An antibody Fv against isochorismate pyruvate lyase

How does an antibody hold a site that mixes charged helices with a loose tail? On isochorismate pyruvate lyase from Krasilnikovia cinnamomea, arginines and glutamates lie among small hydrophobic patches, and the chain ends in a loop with exposed backbone. All structures and outcomes here are computed predictions, not measurements.

Target: MTERSEGTPGRHSVTGNVGPGYAQGEIDRMRNRIDELDEQIVALLAERTAAVRILTEHKTDEAAVRSPDRVRAVLARVEMLAERHGMPPRIARETYRALIEELTAMQLVRLARRRGTPV

Starting Fv, the first running best: VH: QVQLVESGGGLVKPGGSLRLSCAASGFTISDSAMNWVRQAPGKGLEWVGRIKSKKDGGTTDHAAPVKGRFAISRDDSENTLYLQMNSLKTEDTAVYYCTTNLQDEDPKDDGMNVVWGQGTMVTVSS VL: DIQMTQSPSSLSASVGDRVTITCRAGQSIDILLNWYQQKPGKAPKLLIYAEKYLESGVPSRFSGSGSGTDFTLTISSLQREDFATYYCQQALSYVSFGGGTKVEIK

Predicted structure:
Amino acid sequence: MTERSEGTPGRHSVTGNVGPGYAQGEIDRMRNRIDELDEQIVALLAERTAAVRILTEHKTDEAAVRSPDRVRAVLARVEMLAERHGMPPRIARETYRALIEELTAMQLVRLARRRGTPV
Amino acid sequence: QVQLVESGGGLVKPGGSLRLSCAASGFTISDSAMNWVRQAPGKGLEWVGRIKSKKDGGTTDHAAPVKGRFAISRDDSENTLYLQMNSLKTEDTAVYYCTTNLQDEDPKDDGMNVVWGQGTMVTVSS
Amino acid sequence: DIQMTQSPSSLSASVGDRVTITCRAGQSIDILLNWYQQKPGKAPKLLIYAEKYLESGVPSRFSGSGSGTDFTLTISSLQREDFATYYCQQALSYVSFGGGTKVEIK
Repeated sequence: MTERSEGTPGRHSVTGNVGPGYAQGEIDRMRNRIDELDEQIVALLAERTAAVRILTEHKTDEAAVRSPDRVRAVLARVEMLAERHGMPPRIARETYRALIEELTAMQLVRLARRRGTPV
Repeated sequence: QVQLVESGGGLVKPGGSLRLSCAASGFTISDSAMNWVRQAPGKGLEWVGRIKSKKDGGTTDHAAPVKGRFAISRDDSENTLYLQMNSLKTEDTAVYYCTTNLQDEDPKDDGMNVVWGQGTMVTVSS
Repeated sequence: DIQMTQSPSSLSASVGDRVTITCRAGQSIDILLNWYQQKPGKAPKLLIYAEKYLESGVPSRFSGSGSGTDFTLTISSLQREDFATYYCQQALSYVSFGGGTKVEIK
């Protein structure tokens, strides 16, 4: 038998916004904020993906696609941006590592398709 | 909508010649590299050759076993790919497929966009 | 030409079995390996491109993995419609196909 606790006077009365209803409200509010941010993040990722797709049209081989010096420069830059914006640099670096991996695959597929290598 | 249809296969004696056609619909063949792939009865797939897109210069490459004997061309006004086969040998007996990768500007497109024809049978026999 | 060595050349398995087919490239082909399915009398059908990406409409029981020179196609739970010959194909330089793996369902 589950019963909502009518508060024992003073037991839950640390003043202010505490208790299950308050914690759930904060969770809901932060989740809504995250949803708003994800909309913006995905829109920017789409723009970045389109730019990479355009660059791919000018690449002639797999070495040009996999440019290790360029990848190192991008990862170093996003770590620096993470410092400036007050977030852990590792989160930015590992996010961009995954992003670059998928964009590299996209570029390699498009290069192979354009070069006329049959399927 | 998009389709490749091969034709022109048949029975031919060794030393003879044959021209295969691959009619394309739903896309412009000069925008893509076009390939011929063959498969001998009961055997695996073997690349025969390629003609590059018009933008990439329209040049051809051929596999070693057919080099100098086979020639790939296309007719842009008929939207048709050709394989001219000369000095045919019994080992050229196979189903011949044309195949390509469609070029697509859709920003969501991330695939190989492969298209195959149904194949046409060439039998080289005395 | 980049040699593609595919194994086994044939196998027999029951519906529901996990099936694994391997392909080795004579040199690194990066991720540019495709897997095809071919049923008798039909053109090859692309299943997986660029090592691991599933072609649209291909059931999720098919998966690809590998790196550089060694690649694997896995069918997690074999179905009756999976009776076919499977080919790997490199997409780096010209075209090479593996010799094929014939899958026979008991």

Numbering is sequential along each chain.

Is the variant with light-chain D30→R, Y49→H, A91→K and L92→E a stronger or weaker binder than the running best? Result: Predicted to be much weaker, with no reliable pose. D30 forms a salt bridge with target R66 and L92 rests against target E62, so both replacements risk like-charge repulsion. Y49 and A91 also meet the target, at V109 and T117, leaving the blame uncertain.

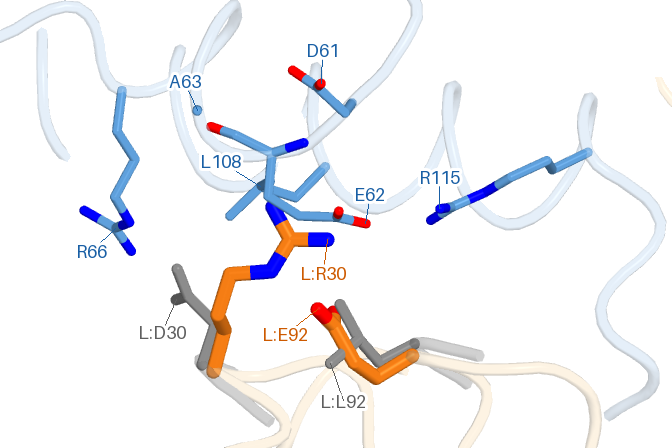
Light-chain D30→R and L92→E, overlaid on the earlier pose near target E62, R66 and R115, with old side chains gray, new ones orange and target residues blue. Here and below, any dashes link polar atoms that lie close in one sampled model; a bond that most other predictions lack is treated as absent in the text.

Is complex formation favoured or disfavoured by heavy-chain A33→G, L102→F and G111→R with light-chain L32→F? Result: Disfavoured in the prediction, with the pose uncertain. The G111 backbone hydrogen-bonds to target R113, which an arginine might repel. Phenylalanine may crowd the space L32 fills beside target E62 and L108.

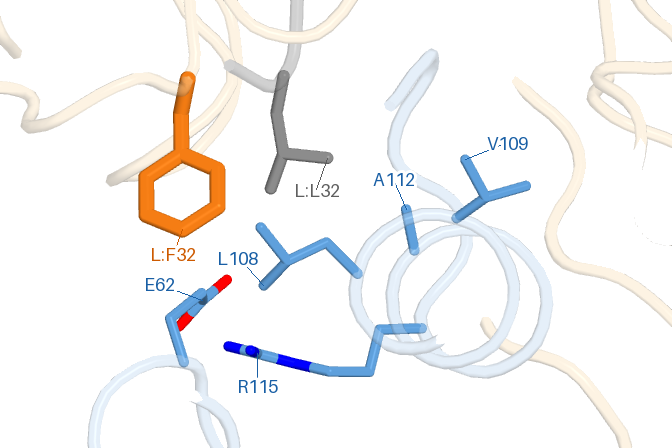
Light-chain L32→F beside target E62, L108 and A112.

Do heavy-chain L102→F and E105→P improve complementarity at the interface? Result: No, predicted binding is about the same, and neither is kept. Position 102 only grazes target R113 before and after, and 105 has no lasting contact. The loop gains backbone hydrogen bonds to target R110 but loses a contact with R113.

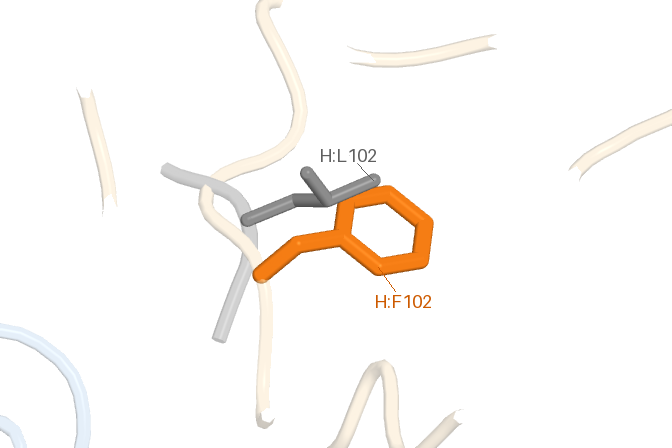
Heavy-chain L102→F, with no target residue near enough to draw.

Do heavy-chain G111→Y and light-chain L92→F leave binding intact? Result: Yes, and predicted binding improves, making this the running best. F92 retains leucine's contact with target E62 and its backbone hydrogen bond to target R115. Y111 gives up glycine's bond to target R113, and heavy-chain Q103 and D109 lose their polar links there too. Meanwhile heavy-chain K52 and D56 reach target R115 and R114, and N101 bonds to the target P118 backbone. This wider grip may explain the gain, though neither substitution can be credited alone.

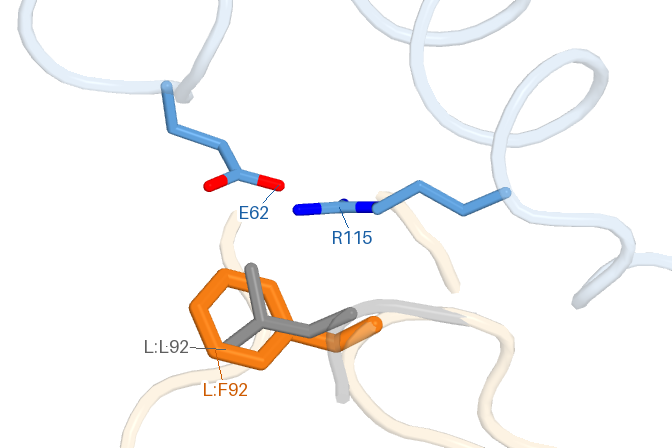
Light-chain L92→F beside target E62 and R115.

Which direction does binding move with heavy-chain Q103→A and light-chain Y53→V, F92→H and S93→T? Result: Sharply downward in the model. Valine loses Y53's hydrogen bond to target E102 and its packing against E102 and A105. H92 hydrogen-bonds to target E62 but drops the backbone bond to R115. These losses probably outweigh A103's closer contact with target R113.

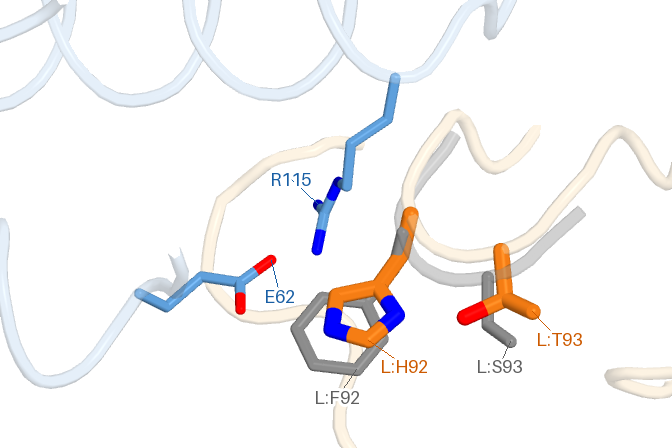
Light-chain F92→H and S93→T near target E62 and R115.

Is the variant with heavy-chain R50→A and light-chain L32→Y, F92→D and S93→Y stronger or weaker than the running best? Result: Far weaker by prediction, with no dependable pose. Alanine cannot supply R50's hydrogen bond to the target R115 backbone. Aspartate would face the like charge of target E62, and tyrosine may overfill L32's place against target L108 and A112.

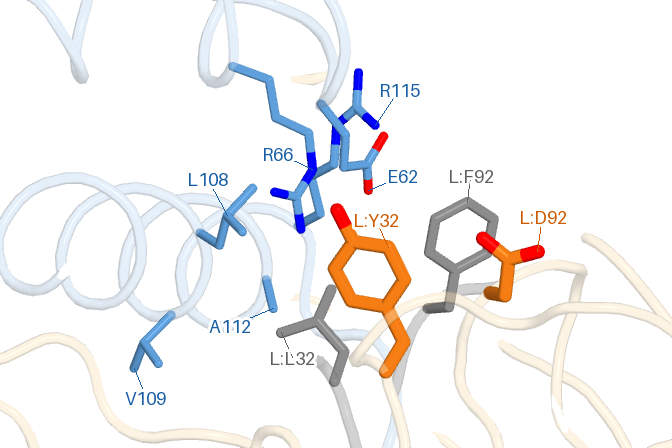
Light-chain L32→Y and F92→D near target E62, L108, A112 and R115.

Is complex formation favoured or disfavoured by heavy-chain K52→I, D56→S and Q103→E with light-chain F92→W? Result: Strongly disfavoured in the model. W92 preserves phenylalanine's contacts, but the shorter I52 and S56 only brush target R115 and R114, and E103 drifts off target R113. A looser hold on these arginines is a plausible cause.

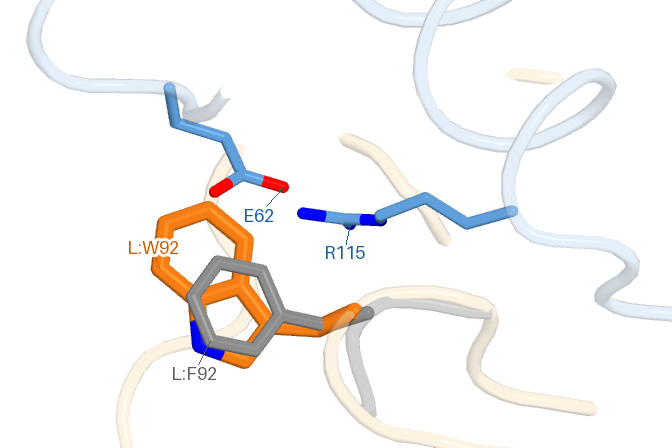
Light-chain F92→W beside target E62 and R115.

Do heavy-chain L102→K, Q103→D and K108→R with light-chain E51→A improve complementarity? Result: Yes, predicted binding improves, and all four enter the new running best. Position 102, previously out of contact, now hydrogen-bonds through its backbone to target R113. D103 lies against that arginine, which glutamine only skimmed, and offers an opposite charge. Positions 108 and 51 stay clear of the target, so the gain probably arises around R113.

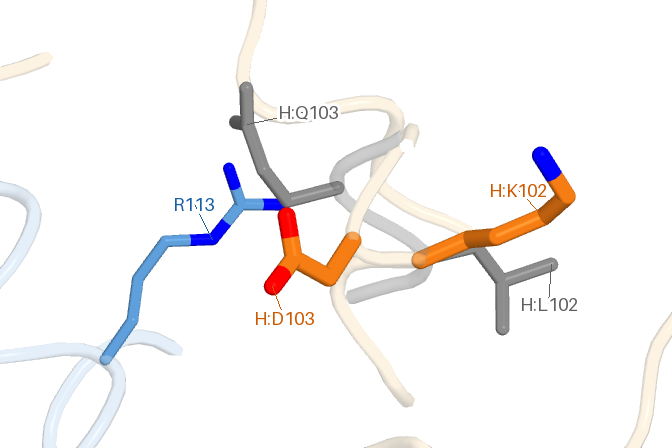
Heavy-chain Q103→D and L102→K beside target R113.

Do heavy-chain K52→L and light-chain A91→S leave binding intact? Result: No, predicted binding is badly impaired. L52 still meets target R115. S91 keeps alanine's backbone bond and contact with target T117 but loses touch with P118. A hydroxyl may suit this close fit poorly, although such small contact changes do not explain so large a drop.

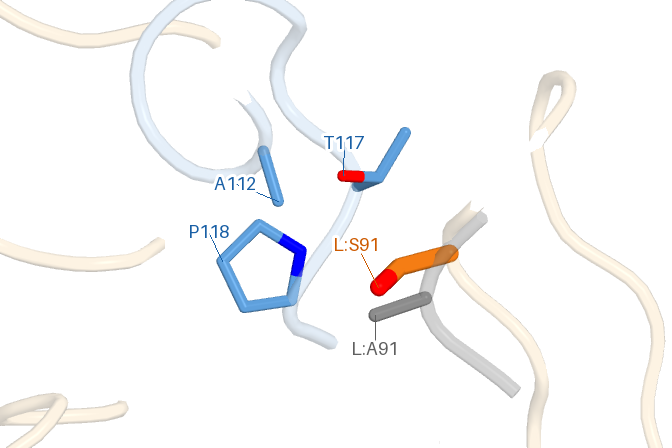
Light-chain A91→S near target A112, T117 and P118.

Which direction does binding move with heavy-chain D103→S and light-chain Y94→D? Result: Nowhere; the prediction stays roughly flat and the running best stands. Serine has less contact with target R113 than aspartate, while position 94 remains at the fringe of target T117. The D103 side chain therefore seems dispensable.

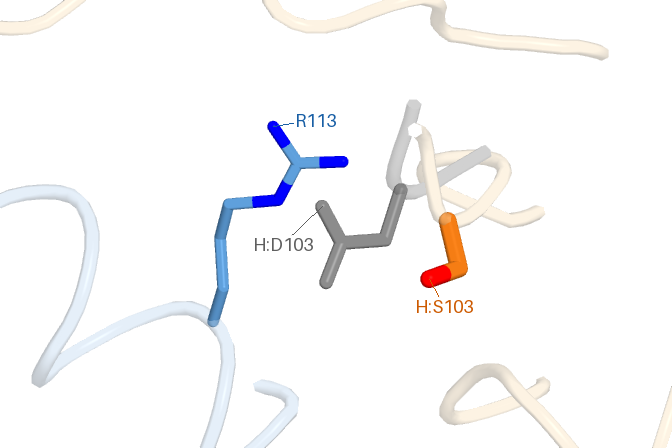
Heavy-chain D103→S beside target R113.

Is the variant with light-chain Y53→V and V95→T stronger or weaker than the running best? Result: Predicted to be much weaker. Position 53 again loses target E102 and A105. The more polar T95 meets target P118 instead of T117 and V119, and heavy-chain N101 loses its hydrogen bonds to target R113 and P118. The tail appears to be reseated less favourably.

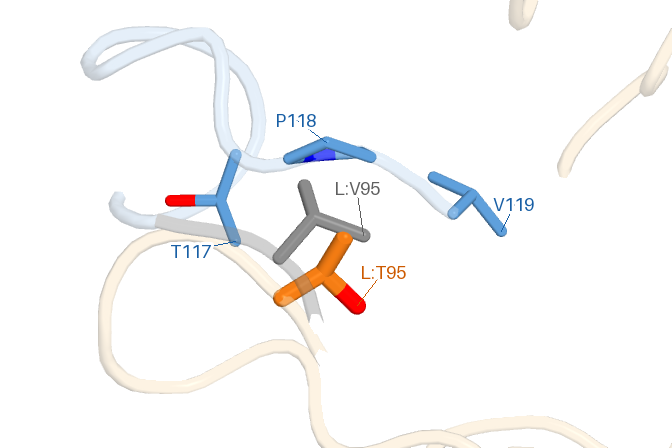
Light-chain V95→T beside target T117, P118 and V119.

Is complex formation favoured or disfavoured by heavy-chain D104→S with light-chain L32→I, Y53→V and Y94→H? Result: Heavily disfavoured in the prediction, and no pose can be trusted. Positions 104 and 94 have little contact to lose. Likelier causes are the missing Y53 ring and hydroxyl, or isoleucine's different branching against target L108 and A112.

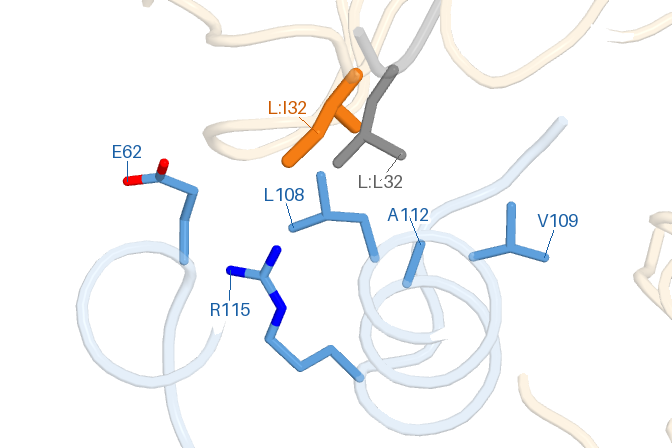
Light-chain L32→I near target L108, V109 and A112.

Do light-chain D30→F and L32→M improve complementarity? Result: No, modelled binding worsens greatly and the pose shifts. F30 spreads across target E62, R66, T104 and L108 but cannot form the R66 salt bridge. M32 trades target A112 for E62, and heavy-chain R50 lets go of target R115 and G116. Broader packing apparently fails to replace specific pairing.

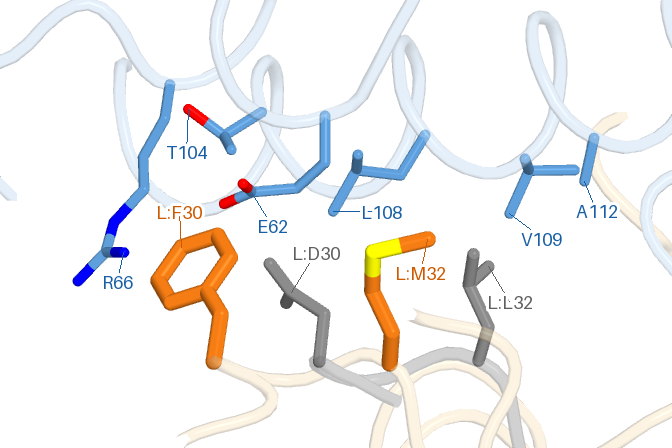
Light-chain D30→F and L32→M near target E62, R66, T104, L108 and A112.

Do heavy-chain D103→G and light-chain L32→W leave binding intact? Result: No, predicted binding falls steeply, leaving no credible pose. Since serine appears tolerable at 103, suspicion falls on tryptophan's bulk against target L108 and A112, though glycine could also loosen the loop beside target R113.

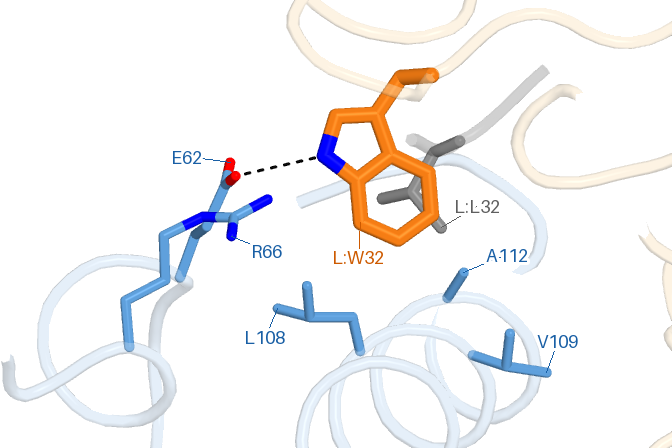
Light-chain L32→W near target L108, V109 and A112.

Which direction does binding move with heavy-chain D31→N, N101→R and M112→H plus light-chain V95→E? Result: Downward in the model. R101 replaces hydrogen bonds to target R113 and P118 with a like charge beside R113. H112 largely gives up methionine's packing against target V109, R113 and P118, while E95 leaves target T117 and V119 for P118. Position 31 stays out of contact. Repulsion and lost hydrophobic contact probably both contribute.

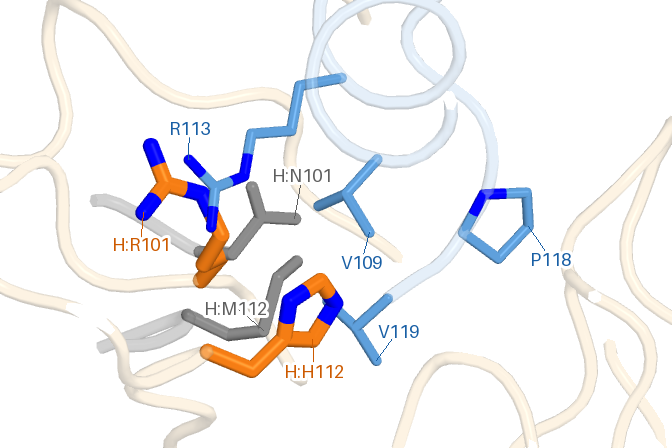
Heavy-chain M112→H and N101→R near target V109, R113, P118 and V119.

The best design overall carries heavy-chain L102→K, Q103→D, K108→R and G111→Y with light-chain E51→A and L92→F. It is predicted to bind far better than the starting Fv, with a confidently modelled interface.

Final Fv: VH: QVQLVESGGGLVKPGGSLRLSCAASGFTISDSAMNWVRQAPGKGLEWVGRIKSKKDGGTTDHAAPVKGRFAISRDDSENTLYLQMNSLKTEDTAVYYCTTNKDDEDPRDDYMNVVWGQGTMVTVSS VL: DIQMTQSPSSLSASVGDRVTITCRAGQSIDILLNWYQQKPGKAPKLLIYAAKYLESGVPSRFSGSGSGTDFTLTISSLQREDFATYYCQQAFSYVSFGGGTKVEIK

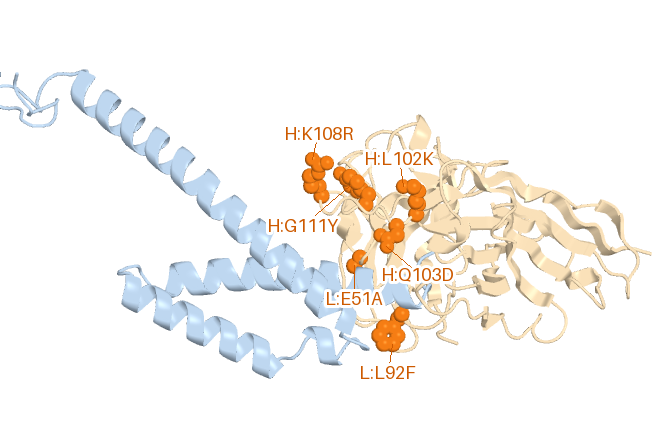
The final complex, target pale blue and binder pale orange, with side chains that differ from the start as orange spheres.

What does this target want? Along its helices, the predictions favour an acid at light-chain 30 for target R66, leucine at 32 for L108 and A112, and tyrosine at 53 for E102 and A105. Light-chain 92 suits a hydrophobic side chain such as phenylalanine against target E62.

Around the target's tail, they favour small nonpolar residues at light-chain 91 and 95, with heavy-chain R50, K52 and D56 holding target R114 to G116. Target R113 is best met by heavy-chain N101, hydrophobic M112 and the backbone of 102.

They disfavour like charges facing target R66, E62 or R113, reshaping light-chain L32, shortening light-chain Y53, and adding polarity at light-chain 91 or 95. Because every variant combines substitutions, each preference remains an inference.